# Substitutions in a nanobody against a TACK-group endonuclease

Phenylalanine is the signature residue of this site on an endonuclease from the TACK group of archaea. Five of them, spread over strands, loops and a helix, make an aromatic surface with a few polar residues among them. The binder is a 117-residue nanobody. Every complex here is a model, and every binding outcome is a prediction drawn from it, with nothing measured.

Target sequence: MVSEVVARRRNAFNVERRLVKLLSTNPENHVFRVPVSGVGEHFPDVFMVNNIEDRIVAFEVKVTSGKKVKIKGFQVSKLFRFLDAFKRYSKREAVLAVWFSSAQKWVFKRVDSLFSVDMVVTVEDESDWTPNVRLRGKA

Starting nanobody: EVQLVESGGGLVQPGGSLRLSCVGSGRLEDYLFIGWYRQAPGQEPEFLARIIQDYPPDYADSVKGRFTISRDLAKSTVYLQMDYLKPEDTAVYYCNAMTFSSPREAWGQGTQVTVSS

Backbone model:
Amino acid sequence: MVSEVVARRRNAFNVERRLVKLLSTNPENHVFRVPVSGVGEHFPDVFMVNNIEDRIVAFEVKVTSGKKVKIKGFQVSKLFRFLDAFKRYSKREAVLAVWFSSAQKWVFKRVDSLFSVDMVVTVEDESDWTPNVRLRGKA
Amino acid sequence: EVQLVESGGGLVQPGGSLRLSCVGSGRLEDYLFIGWYRQAPGQEPEFLARIIQDYPPDYADSVKGRFTISRDLAKSTVYLQMDYLKPEDTAVYYCNAMTFSSPREAWGQGTQVTVSS
């Protein structure tokens, strides 16, 4: 039991770093993970700021070796509460970022602020949000 | 809860300078962000400047090049250096912050800045 909890936390930590690495390929993105000492149920897993685009994006990050994952409604609603502190930014986006490790694939889903309802994301879902990363000349 | 105390406001002539200070409780390293807003009577609060963690400061377009935010971690203090002040800069200036251990926006009581001949 304790080993499984540690392994799950390490996997979540690794996938958050993967997302940070992806988003940071655009040097205009300022990306960071919320520290472990933070109050996790009040903060996103990752967020990024892009002052050129006047944009802030808050992410809930999940990983699975399976074909679907369930995201609890309170994890969605906390993103909007976080973003309310950043009304200076004209573009405030809440995004579910799911890494399907067996398929080696991200699925990104934009979320709306209507309700804190549970959601399911599957490996066959199409992303309706795309990271703002530079494509030309980047490794 | 985070406690914020502003100081340094006052009366200044157009073209002059002021430096505002905000002393925050605890360690600034534990802050998600700390920054400055201002509000003139009958208007909505206006964002001025913010430091998010260790990242470079962000500024509103209206004050870029005239205002500089900085911090002194040893003194748990954030500064707003305001240069080339104009009458339209007249307002109450507020320090604003959030920490990872206290996830509510905190506000100081404000300090009045008046730019007048």

Numbering runs sequentially along each chain, with no antibody scheme. All substitutions are in the binder. Each round is compared with the parent sequence, the best design so far, and only improvements carry forward.

## Round 1: Y55N

Y55N: a much worse binder, by prediction. In CDR2, Y55 lies against target H30 and F32 and hydrogen bonds to the backbone of target V31. With asparagine, the model finds no reliable placement for the nanobody. The small amide probably cannot replace the ring's surface or reach.

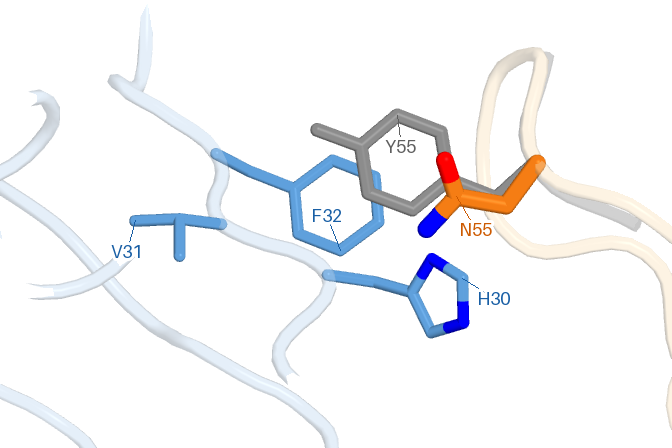
Y55N near target H30, V31 and F32, with the old side chain gray, the new one orange and target residues blue. Here and below, any dashes link polar atoms that lie close in one sampled model; only those that persist from model to model count as bonds in the text.

## Round 2: P103L

The thing to know about P103L is that it greatly weakens the predicted interaction. P103, in CDR3, rests on target H42 and F43, while the leucine variant has no dependable pose. Leucine is also nonpolar, so what goes missing may be proline's compact shape or its restraint on the backbone.

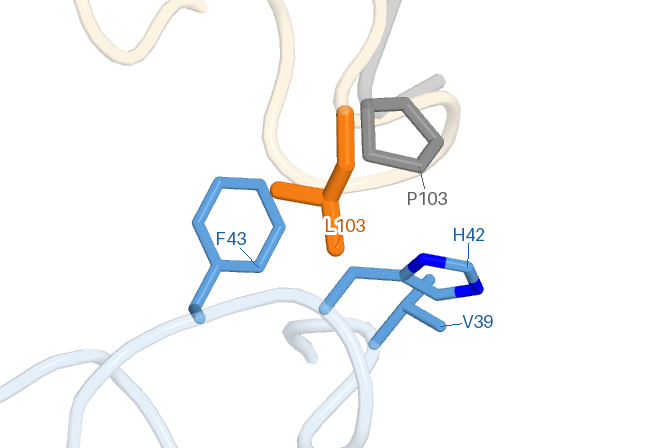
P103L laid onto the parent pose, beside target V39, H42 and F43.

## Round 3: D54G

D54G is strongly unfavorable for predicted binding. D54 makes no lasting contact with the target, yet the glycine variant cannot be placed with confidence. The contacts do not explain this. Glycine may loosen the stretch of CDR2 that presents Q53 and Y55.

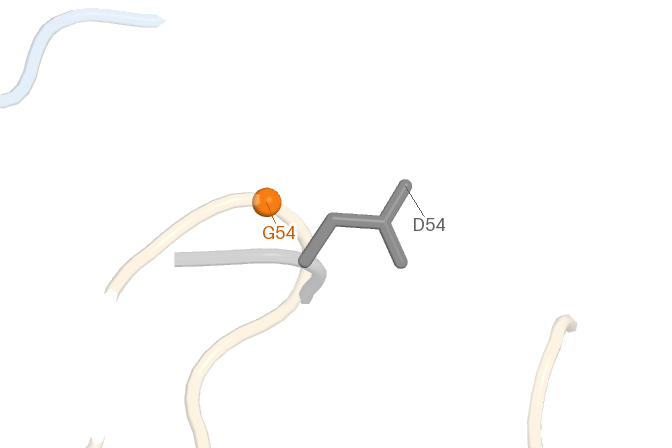
D54G laid onto the parent pose, with no target residue close enough to draw.

## Round 4: Q53M

Looked at Q53M today. Predicted call: enhances binding. In CDR2, Q53 touches only target F32, whereas methionine reaches target F32, P35 and F47. Binder D58 loses its contact with target N51. A flexible, nonpolar side chain plausibly suits these rings better than an amide that needs hydrogen-bond partners. Q53M joins the parent sequence.

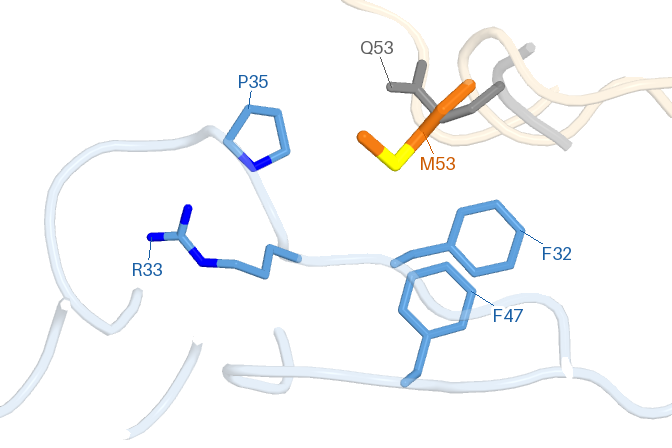
Q53M among target F32, R33, P35 and F47.

## Round 5: R50A

R50A, when placed in the parent sequence, shifts computed binding unfavorably. R50, in CDR2, hydrogen bonds to the backbone of target A85, and alanine keeps no consistent contact. Binder D58 also regains target N51 but loses a hydrogen bond to target Y89. The two missing bonds are the likely cost.

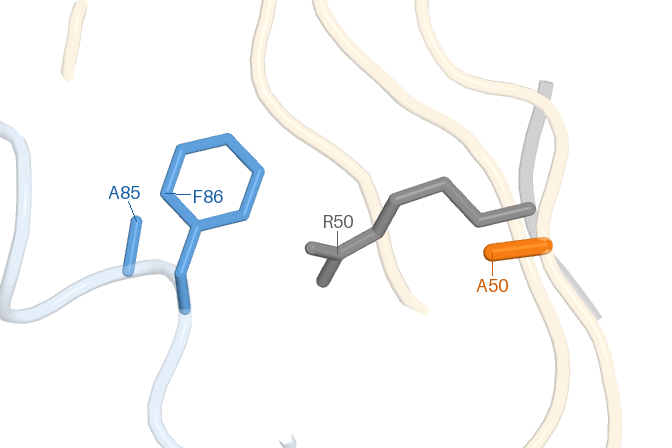
R50A beside target A85 and F86.

## Round 6: F100H

Incorporating F100H is expected to reduce affinity sharply. The CDR3 ring of F100 sits against target V34, P35 and F43. With histidine, the complex has no trustworthy arrangement. A smaller, polar ring seems a poor match for three nonpolar partners.

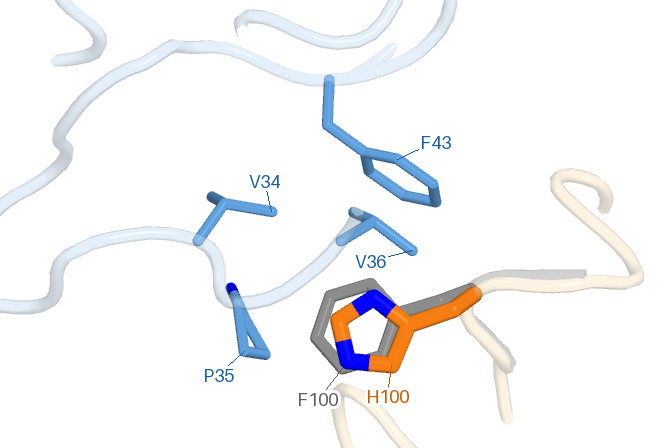
F100H laid onto the parent pose, near target V34, P35, V36 and F43.

## Round 7: P56L

P56L: a much better binder in the model. P56, in CDR2, has no regular target contact, but leucine meets target H30, F32 and V49. Covering this strand surface with a larger nonpolar side chain probably drives the gain.

The surrounding interface adjusts. Binder D58 now leans on target R88, binder P103 gains target V39, and binder R50 comes near the like charge of R88. Binder F33, I52 and M53 give up target A85, F32 and P35, respectively. The parent sequence becomes Q53M+P56L.

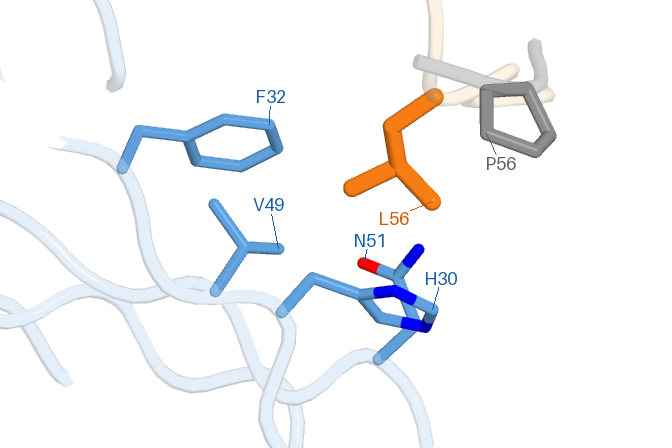
P56L with target H30, F32, V49 and N51.

## Round 8: L32K

The thing to know about L32K is that the modeled interaction becomes far weaker. Binder L32, in CDR1, nestles among target F43, F47, F82 and F86. The lysine variant does not settle into a credible pose, probably because it swaps leucine's fit for a charge that would be costly to bury.

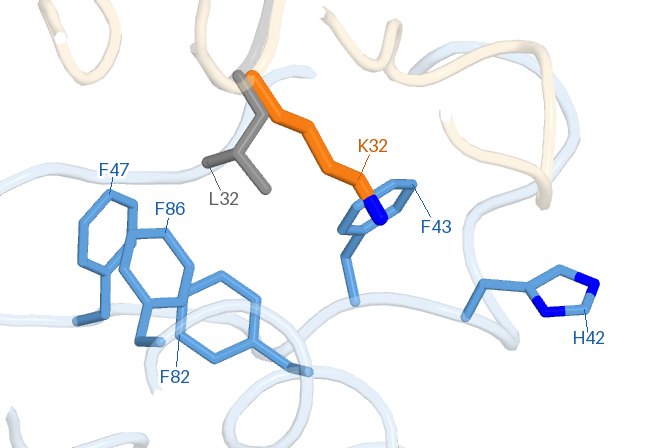
L32K laid onto the parent pose, among target H42, F43, F47, F82 and F86.

## Round 9: M53Q

M53Q is predicted to be very unfavorable for binding. M53 contacts target F32 and F47, and restoring glutamine leaves the placement uncertain. The direction agrees with round 4, but the effect is larger. The benefit of L56 may depend on having methionine at 53.

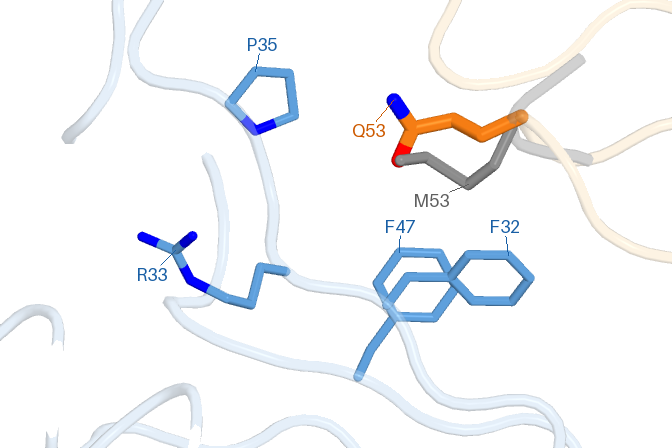
M53Q laid onto the parent pose, near target F32, R33, P35 and F47.

## Round 10: S101G

Looked at S101G today. Predicted call: greatly reduces binding. S101, in CDR3, only grazes target V39. The glycine variant adopts a different pose, with its backbone hydrogen bonding to target N51 and Y89. So slight an original contact hardly explains the loss, and serine may instead help hold the loop's shape.

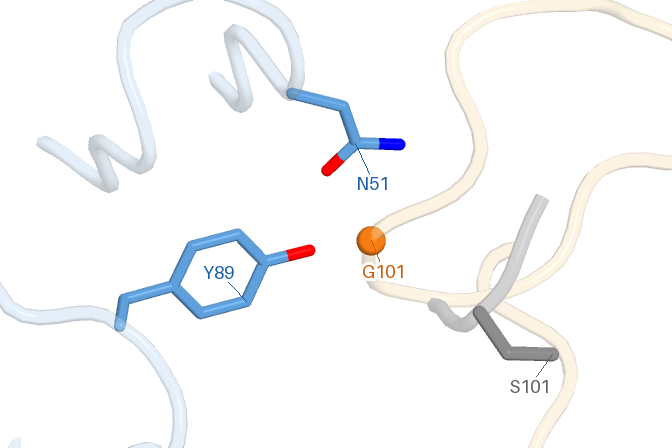
S101G near target N51 and Y89, with the parent binder laid onto the new pose.

## Round 11: F100I

F100I, placed in the parent sequence, shifts predicted binding steeply downward. F100's contacts with target V34, P35 and F43 give way to an unresolved pose. Isoleucine is nonpolar but branched and shorter, which suggests that the flat ring matters along with hydrophobicity.

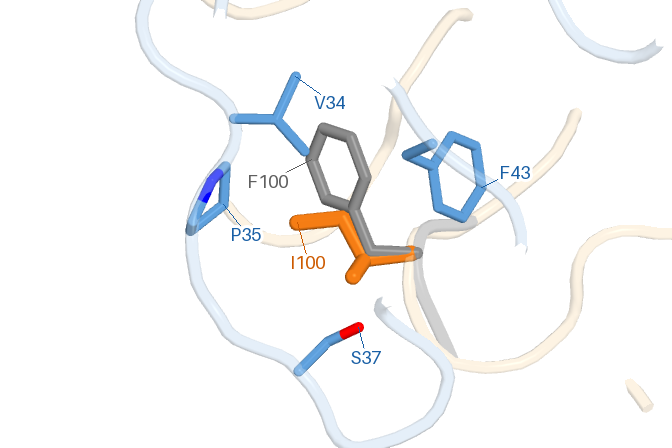
F100I laid onto the parent pose, near target V34, P35, S37 and F43.

## Round 12: F100Y

Incorporating F100Y should cut affinity heavily, according to the model. Tyrosine retains the ring that meets target V34, P35 and F43, yet no convincing complex emerges. Its hydroxyl may lack room or a partner. Together with histidine and isoleucine, this points to a need for phenylalanine's particular size, shape and nonpolarity.

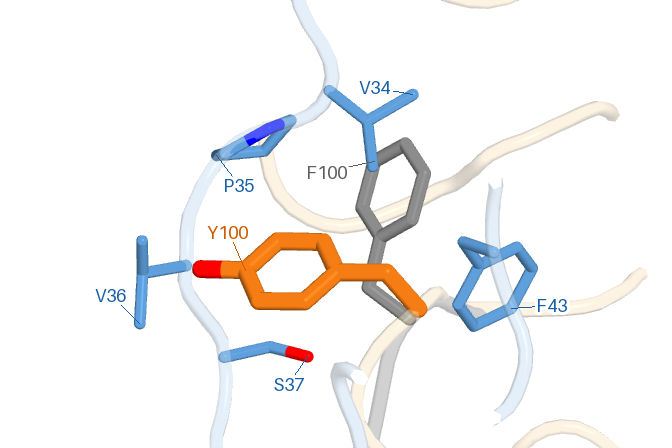
F100Y laid onto the parent pose, near target V34, P35, V36, S37 and F43.

## Round 13: P103V

P103V: a far worse predicted binder. P103 contacts target V39, H42 and F43. With valine the nanobody docks differently, and the new side chain meets the target's I52. Valine is close to proline in size, so this result and P103L both suggest a role for the rigid ring itself.

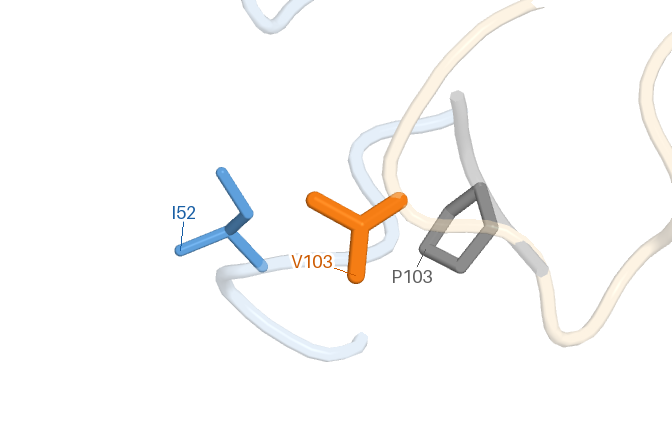
P103V beside target I52, with the parent binder laid onto the new pose.

## Round 14: D58Q

The thing to know about D58Q is that it markedly weakens the computed interaction. D58, in CDR2, lies against target R88 and Y89, forming a salt bridge with the first and a hydrogen bond with the second. The neutral, longer glutamine only brushes target F43 in a shifted pose. Binder P103 loses target V39, and binder R50 moves away from R88. The aspartate probably anchors this edge of the interface.

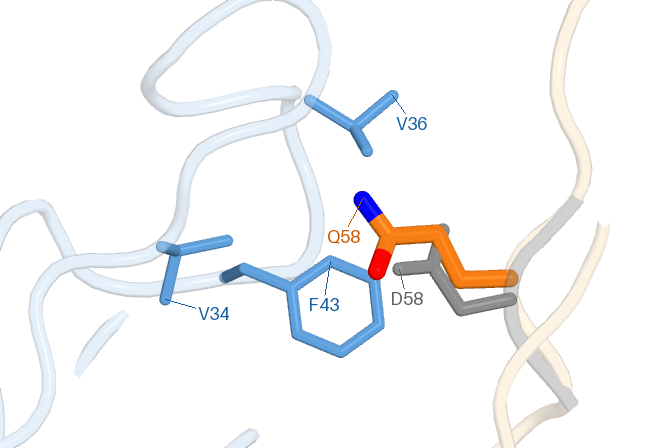
D58Q near target V34, V36 and F43, with the parent binder laid onto the new pose.

## Round 15: L32T

L32T is highly unfavorable for modeled binding. Where leucine touches target F43, F47, F82 and F86, threonine yields no well-defined complex. It is uncharged, but short and partly polar. Like lysine, it seems unable to supply the nonpolar bulk these rings call for.

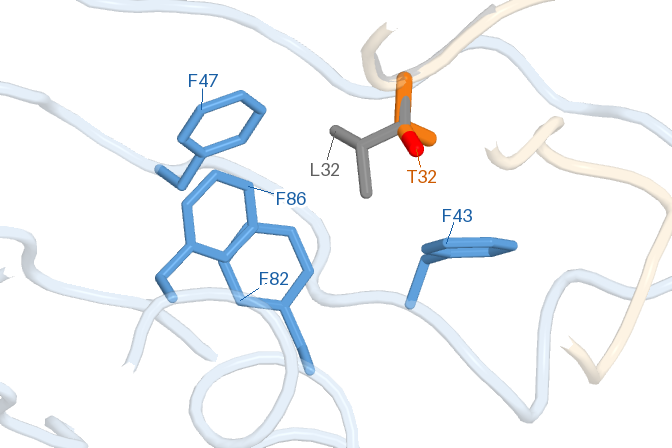
L32T laid onto the parent pose, among target F43, F47, F82 and F86.

## Round 16: I52L

Looked at I52L today. Predicted call: reduces binding by a wide margin. Binder I52, in CDR2, contacts target F47 and F86. Leucine keeps F86 but trades F47 for target V49. Binder L56 loses V49, binder P103 loses target V39, and binder R50 draws away from target R88. The two side chains are isomers, so branching is the likely issue, with leucine perhaps intruding on L56's place.

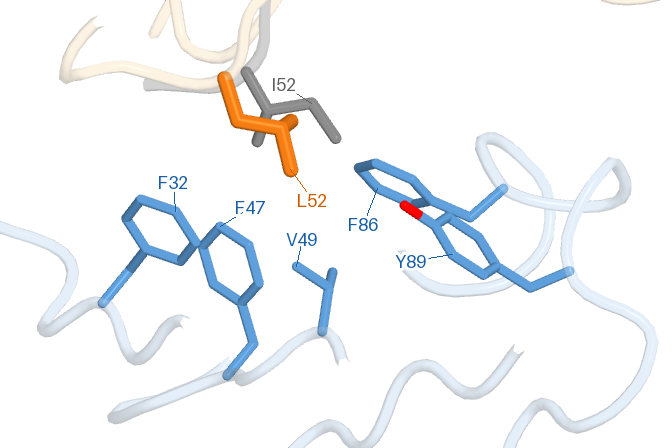
I52L among target F32, F47, V49, F86 and Y89.

## Round 17: D58E

D58E, when introduced into the parent sequence, moves predicted binding far in the unfavorable direction. Glutamate keeps the charge that D58 offers target R88, but the model cannot position the variant reliably. Glutamate and glutamine are each one carbon longer than aspartate, so engaging target R88 and Y89 together may require the shorter reach.

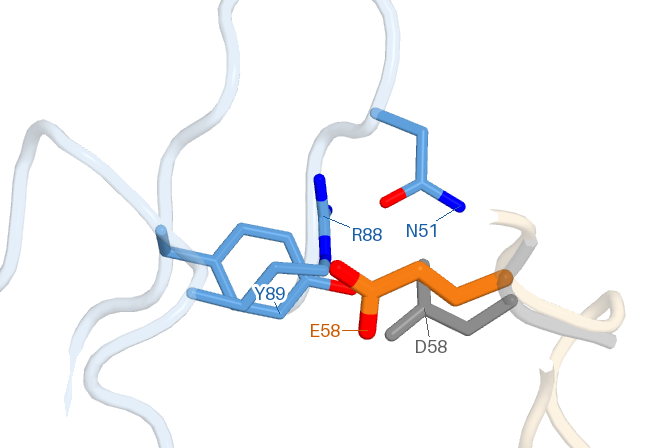
D58E laid onto the parent pose, near target N51, R88 and Y89.

## Round 18: R50K

Incorporating R50K is predicted to lower affinity. R50 hydrogen bonds to the target's A85 backbone and rests against F86, despite the nearby positive charge of R88. Lysine only skims A85 and F86. Binder D58 also fits less closely against R88, and binder P103 loses target V39. As with alanine, the backbone bond disappears, suggesting that arginine's guanidinium group supplies something charge alone cannot.

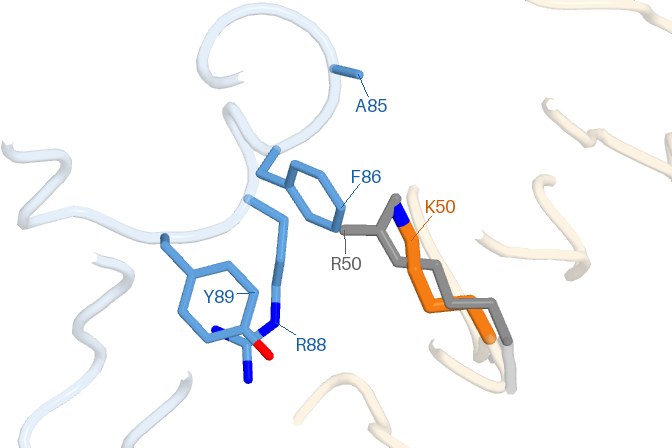
R50K near target A85, F86, R88 and Y89.

## The resulting design

The best design is Q53M+P56L. Its predicted binding is far better than the starting nanobody's, and its interface is modeled with confidence.

Final sequence: EVQLVESGGGLVQPGGSLRLSCVGSGRLEDYLFIGWYRQAPGQEPEFLARIIMDYLPDYADSVKGRFTISRDLAKSTVYLQMDYLKPEDTAVYYCNAMTFSSPREAWGQGTQVTVSS

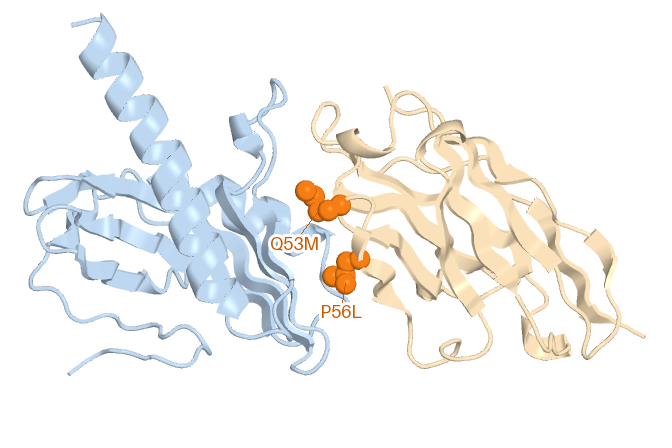
The whole final complex, with the target pale blue, the binder pale orange and the side chains changed by Q53M+P56L as orange spheres.

## What this target wants

The predictions favor closely fitted nonpolar side chains across the aromatic surface. Binder L32 sits among target F43, F47, F82 and F86, and binder I52 spans target F47 and F86. Binder M53, Y55 and L56 share target F32, with methionine also reaching target F47 and leucine reaching target H30 and V49. In CDR3, the models prefer phenylalanine at 100 against target V34, P35 and F43, and proline at 103 against target V39, H42 and F43.

At the polar edge, they favor aspartate at binder 58 for target R88 and Y89, and arginine at binder 50 for the target's A85 backbone.

They disfavor the polar replacements tried at binder 32, 53, 55 and 100, and glycine at 54 or 101, even though those two positions have little or no target contact. Similar chemistry is no safeguard here, since F100Y, I52L, D58E and R50K all lower predicted binding.